The target is a metallophosphoesterase from Nocardioides marmorisolisilvae.

Target sequence: MRTAFMSDVHGNLPALDACLAHAERRGCEHLLVLGDVVGYWDDGIACLDRLRSVGASFLRGNHEAMLLGDLDVPAGAESVYRLSETREQLSAEQRRFLAGLEPRRELELGGRRWLLVHGTPDDPLEGYAYPDGDLAAFENLTFDYVVMGNTHRAMLRKAGQVTVVNVGSVGLSRDIGSRSTFGVYDASTDQLSIEEVPMNVDLVRRNYPEAHPSVRAVLDRGPT

Starting binder, an 84-residue minibinder: MSELAKEIKRALKSSLETPEDYEKDVKSAENLSLFISVMRIPDGYVVFDYLNGKAVRIGKEDAEKFMEEFEKLSDREVDEFLGR

The two are predicted to dock like this:
């Protein structure tokens, strides 16, 4: 049994569809989305509907919290986040669905204990755990896997007995801007990998001419 | 973080001006991150901080130096600049 972990789709439907096709080719039977389906690119509703149609399970990201008014949008940030139109288009049913999501979930998968958070264990909605960060705090956790998003930077590291994972971003990767990342776990082998999927950058640019220029510029981000 | 970047961060924090105050005057933009841009206007340059809703005018030489230095910052250092 294979499980896909995606995060930070951010309304990038072409990137999402490419990742879904890749997950299918990898034989993934389950999909967990770690939040931030909306914001930045303009297809947040379409991405939400697509992910629900394939039976994904969801965590809540900070962009969903801002969309619903449960978290303030920082002054001036709306021009970059572009949440207002998505908020207007949200149906009452979609709003109720998103309102029921939590930024943190524990589960058992492959005989292992998993913690899923959008941010970090100590700040599930907004925390950042960067690949070059200090992971000592993770060593005391009683999970075999901790899986995160929010930074848009993929990592796969060990902190004591804990496998510390950030799946990066489907829609707005800060690793290589023309590539999506997501995680795949094979329960039969107890192996987790970070997958890279080429993005059709020309299509993304054509689809979202109104996305903020700083967001569009991320597509040009090269290897770091 | 350079002394120039620290000075600009302090000026942004104390500024009463916003990106909206300048948007109609912008001739070109250099987007340094998702939230930090340097804008050319008819009479100079402005740093926009979209996250905090702040703007501050700077001179051309400071703008060029700031852009060069900011480009070298890691994502974590950019977040520190923004106050995250």

All structures and outcomes here are computed predictions, with no measured affinities behind them.

## Step 1: F35L

With F35L, the binder underperforms the starting design in silico by a wide margin. F35 sits in a binder loop, resting against V80 and Y81 on a target helix, and with leucine there the model cannot place the binder reliably. Leucine is still hydrophobic, so the likely loss is the broad, flat ring that covers those two side chains. The starting design remains the running best.

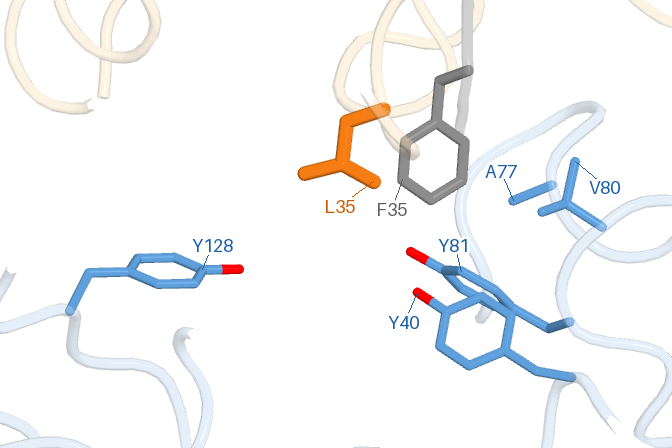
F35L near target Y40, A77, V80, Y81 and Y128, with the old side chain in gray, the new one in orange and target residues in blue. In every panel, a dashed line is a polar contact in that particular model; only those that persist from model to model count as bonds in the text.

## Step 2: N52D

N52D makes the binder far less likely to bind, by the model. The original loop asparagine only grazes target A75, yet the variant has no dependable docked position. So faint a contact does not explain the drop, though an added negative charge might disturb the loop or be costly to bury.

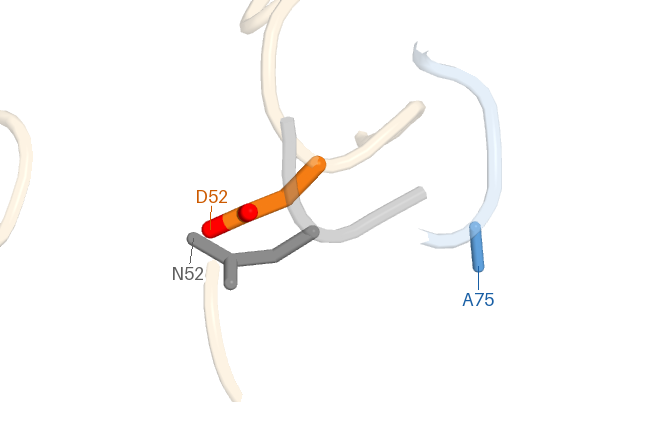
N52D beside target A75.

## Step 3: L51P

The replacement L51P is far inferior by the score. L51, in the same loop, lies against target P74, and with proline no convincing complex forms. Proline restricts the backbone and has no amide hydrogen to donate. That may matter here, because the binder's nearby Y50 and G53 make main-chain hydrogen bonds to target A77 and A75.

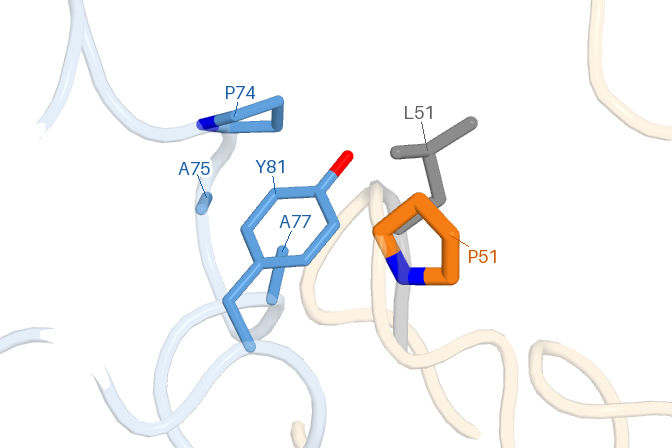
L51P, with the variant laid onto the earlier pose, near target P74, A75, A77 and Y81.

## Step 4: D75Y

D75Y underperforms heavily in silico. From the binder's fourth helix, D75 touches target Y130 and R174 and forms salt bridges with R153, R174 and R221. The tyrosine variant yields no trustworthy binding mode. An arginine cluster is a natural partner for a carboxylate, and a bulky neutral ring presumably gives up that attraction while crowding the site.

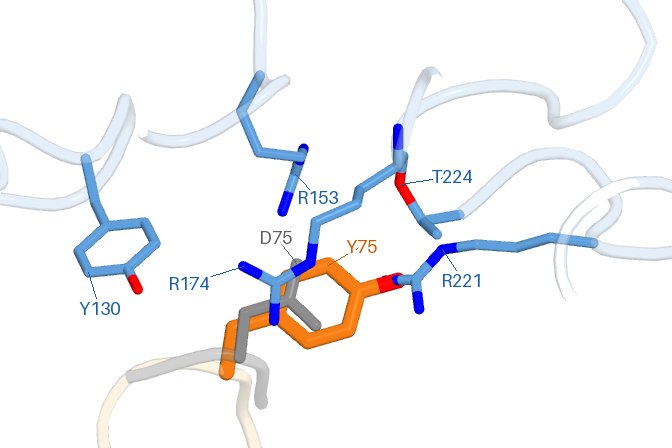
D75Y, with the variant laid onto the earlier pose, among target Y130, R153, R174, R221 and T224.

## Step 5: R84E

R84E leaves the binder less likely to bind, by the model. The arginine at the binder's C-terminus hydrogen bonds to target Y81 and Y128 and leans on the latter, whereas glutamate keeps no lasting contact. The shorter, oppositely charged side chain probably cannot reach the tyrosines or donate hydrogen bonds to them.

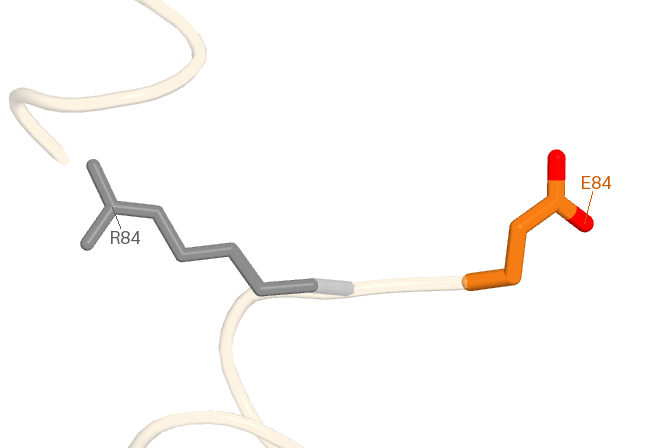
R84E, with the old binder laid onto the new pose and no target residue close enough to draw.

## Step 6: G53M

By the score, G53M is far inferior to the running best. G53, in the binder's fourth strand, makes a backbone hydrogen bond with target A75, and the methionine variant does not dock with any certainty. Where two main chains come this close there may be no room for a side chain, or the binder may need a backbone shape that glycine adopts most easily.

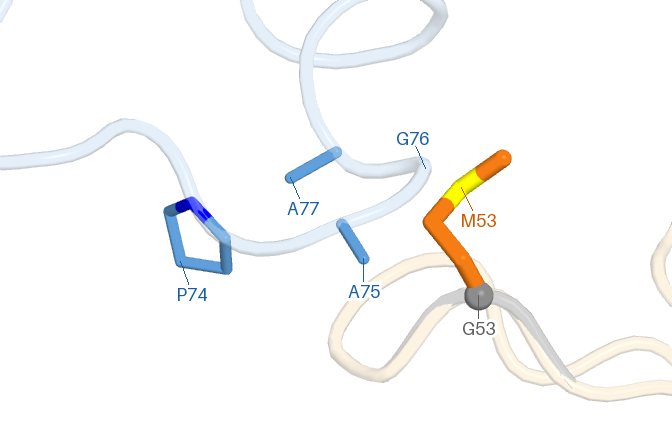
G53M, with the variant laid onto the earlier pose, beside target P74, A75, G76 and A77.

## Step 7: G53A and D75E

Together, G53A and D75E make the binder much less likely to bind, by the model. With no reliable complex, neither the backbone bond to target A75 nor the salt bridges to the target arginines can be followed. Each replacement adds just one carbon, and this step alone cannot say which does the damage.

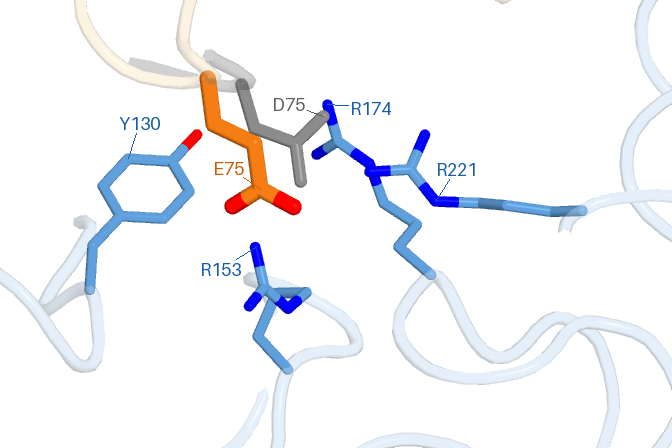
D75E, with the variant laid onto the earlier pose, near target Y130, R153, R174 and R221.

## Step 8: Y50F

Y50F underperforms the running best severely in silico. The loop residue Y50 bonds through its backbone to target A77 and nestles against V80 and H212, while the variant's placement is uncertain. Phenylalanine could in principle keep all of these contacts, so they do not explain the result, which hints at an unseen role for the hydroxyl.

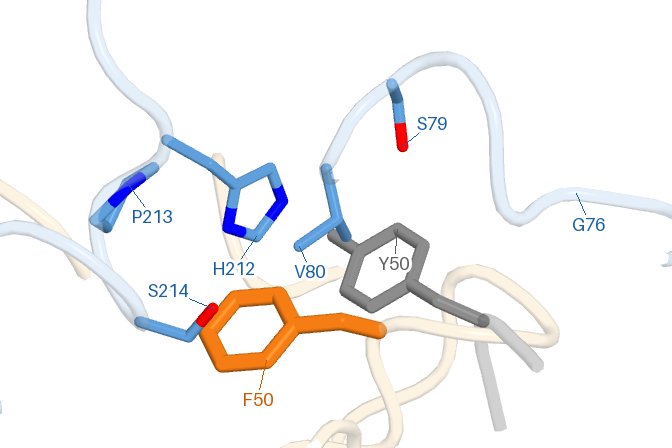
Y50F near target G76, S79, V80, H212, P213 and S214.

## Step 9: L51Y

L51Y outperforms the starting design in silico and becomes the running best. Tyrosine keeps leucine's contact with target P74 and adds a backbone hydrogen bond to G76. Aromatic rings stack well on proline, and this one may settle the loop so that the main chains pair more closely, which would also fit the result with proline in step 3. The gain comes even though binder R84 loses its hydrogen bond to target Y81 and its packing against Y128.

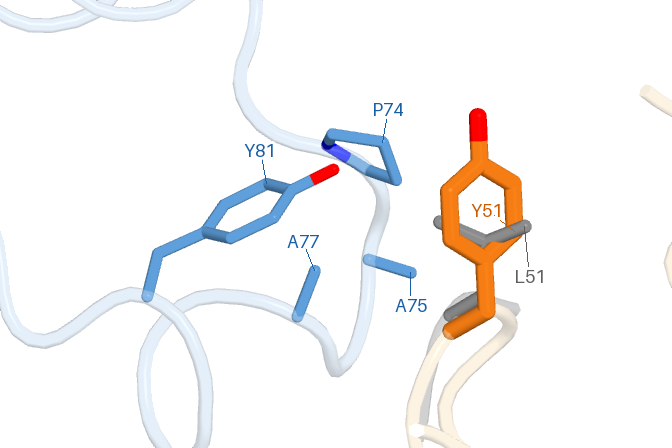
L51Y beside target P74, A75, A77 and Y81.

## Step 10: N52H and D75E

Added to the L51Y design, the pair N52H and D75E is inferior by the score. Histidine brushes target A75 and G76 just as asparagine does. Glutamate keeps the salt bridges to R153 and R221 and adds one to R174, but lies against R153 instead of Y130. Binder L34 also gains a contact with R174. Extra contacts therefore do not guarantee a better prediction, and the loss cannot be assigned to either replacement. Neither is kept.

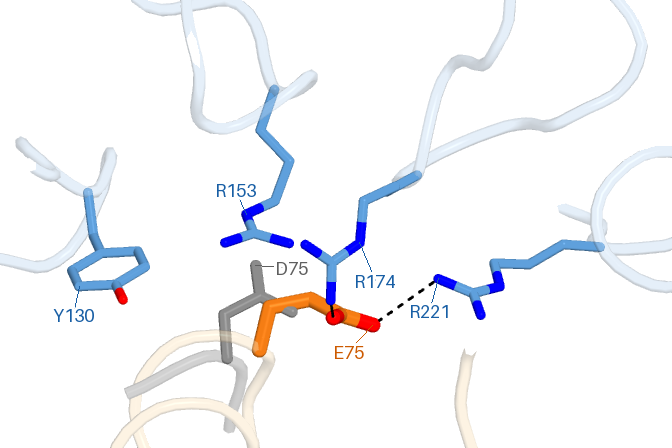
D75E among target Y130, R153, R174 and R221.

## Step 11: N31H and D79N

With N31H and D79N, the binder is more likely to bind, by the model, and both join L51Y in the running best. In the binder's first strand, N31 touches only target S214 at this stage, while histidine spans P213, S214 and A217. In the fourth helix, N79 retains the aspartate's hydrogen bond to target Y130, though no longer the close packing.

The imidazole plausibly covers more of that target helix, and the neutral amide may ease repulsion from target D132. Since the replacements arrive together, neither can take the credit alone.

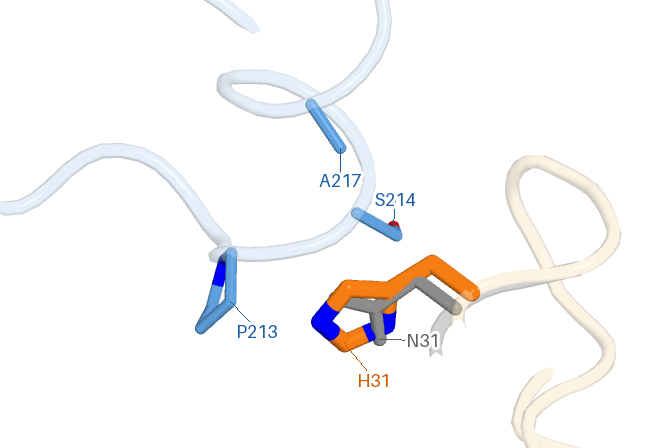
N31H against target P213, S214 and A217.

## Step 12: E17N

E17N performs about the same as the running best in silico and is not carried forward. This binder loop position has no persistent contact with the target as either residue, which is probably why removing the charge matters so little.

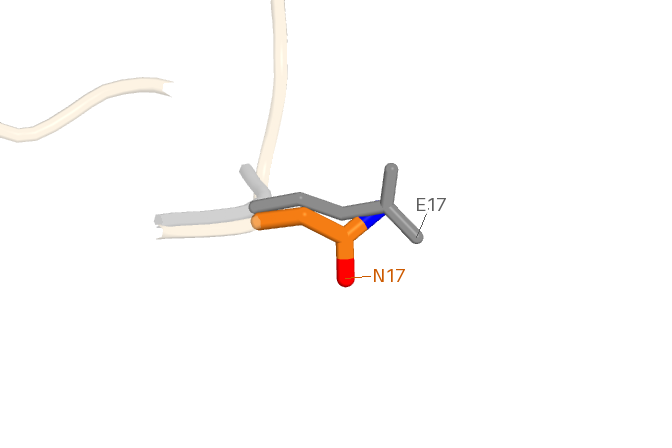
E17N, with no target residue close enough to draw.

## Step 13: R84L

R84L underperforms in silico. In the running best, R84 still hydrogen bonds to target Y128, and leucine makes no stable contact at all. Both an acidic and a hydrophobic replacement have now fallen short, which suggests that the position needs a long hydrogen bond donor.

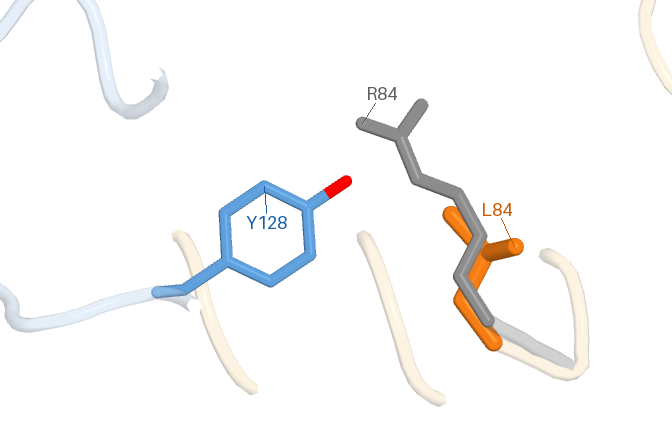
R84L near target Y128.

## Step 14: S28E and I58V

The combination of S28E and I58V is level with the running best by the score, and is not kept. These positions lie in the binder's first and fourth strands, and neither engages the target steadily before or after, in keeping with the neutral result.

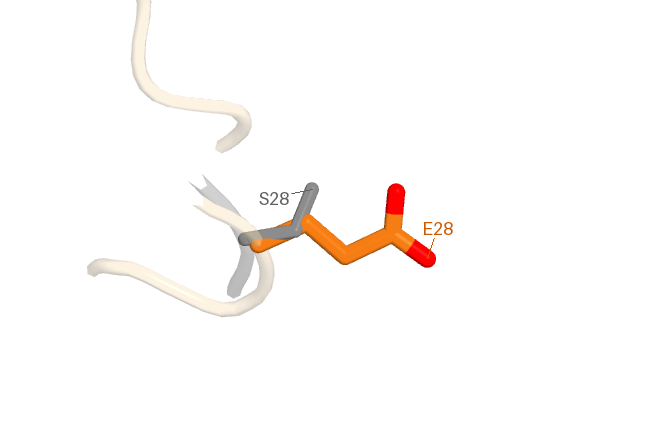
S28E, with no target residue close enough to draw.

## Step 15: D75E

On its own, D75E makes the binder less likely to bind, by the model. Glutamate touches target Y130 and forms salt bridges with R153 and R174, as aspartate does, so the contacts offer no explanation. Perhaps the longer, more flexible side chain fits the same site less comfortably.

D75E could thus account for the loss in step 10. The much larger drop in step 7 points toward G53A, although the background design differs.

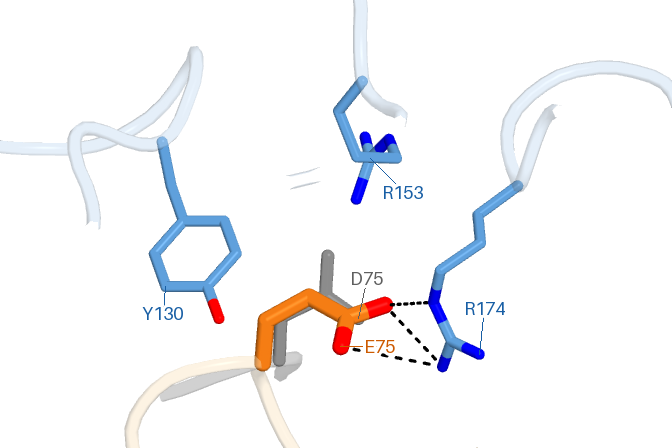
D75E beside target Y130, R153 and R174.

## The final design and what the target wants

The best design overall is the one from step 11, carrying N31H, L51Y and D79N. It far outperforms the starting binder in silico, and its interface is predicted with confidence.

Final sequence: MSELAKEIKRALKSSLETPEDYEKDVKSAEHLSLFISVMRIPDGYVVFDYYNGKAVRIGKEDAEKFMEEFEKLSDREVNEFLGR

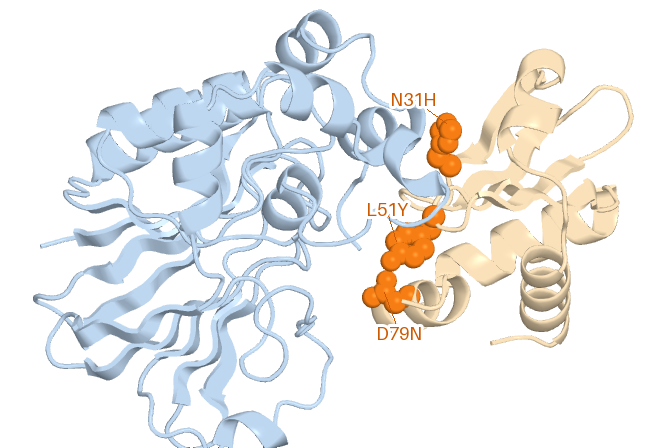
The whole final complex, with the target in pale blue, the binder in pale orange and the side chains that differ from the start as orange spheres.

The predictions favor aromatic side chains along the target's P74 to Y81 stretch. Binder F35 covers A77, V80 and Y81, Y50 meets V80 and H212, and Y51 rests on P74, with the two tyrosines also pairing their backbones with A77 and G76. Nearby, binder L34 fills a hydrophobic patch of Y40, L172 and V215 and hydrogen bonds through its backbone to S214, though it is never varied. H31 lies along P213, S214 and A217.

On the polar side, the model prefers a short acid at binder position 75, facing target R153 and R174, and arginine at 84 to reach Y128. Position 79 hydrogen bonds to target Y130 as either aspartate or asparagine, with asparagine favored only as part of a pair with H31.

The predictions argue against trimming F35 or Y50, putting proline at 51 or aspartate at 52, enlarging G53, lengthening or neutralizing D75, and replacing R84 with glutamate or leucine. Even conservative replacements can be costly at this interface, while those tried away from it, at 17, 28 and 58, make little computed difference.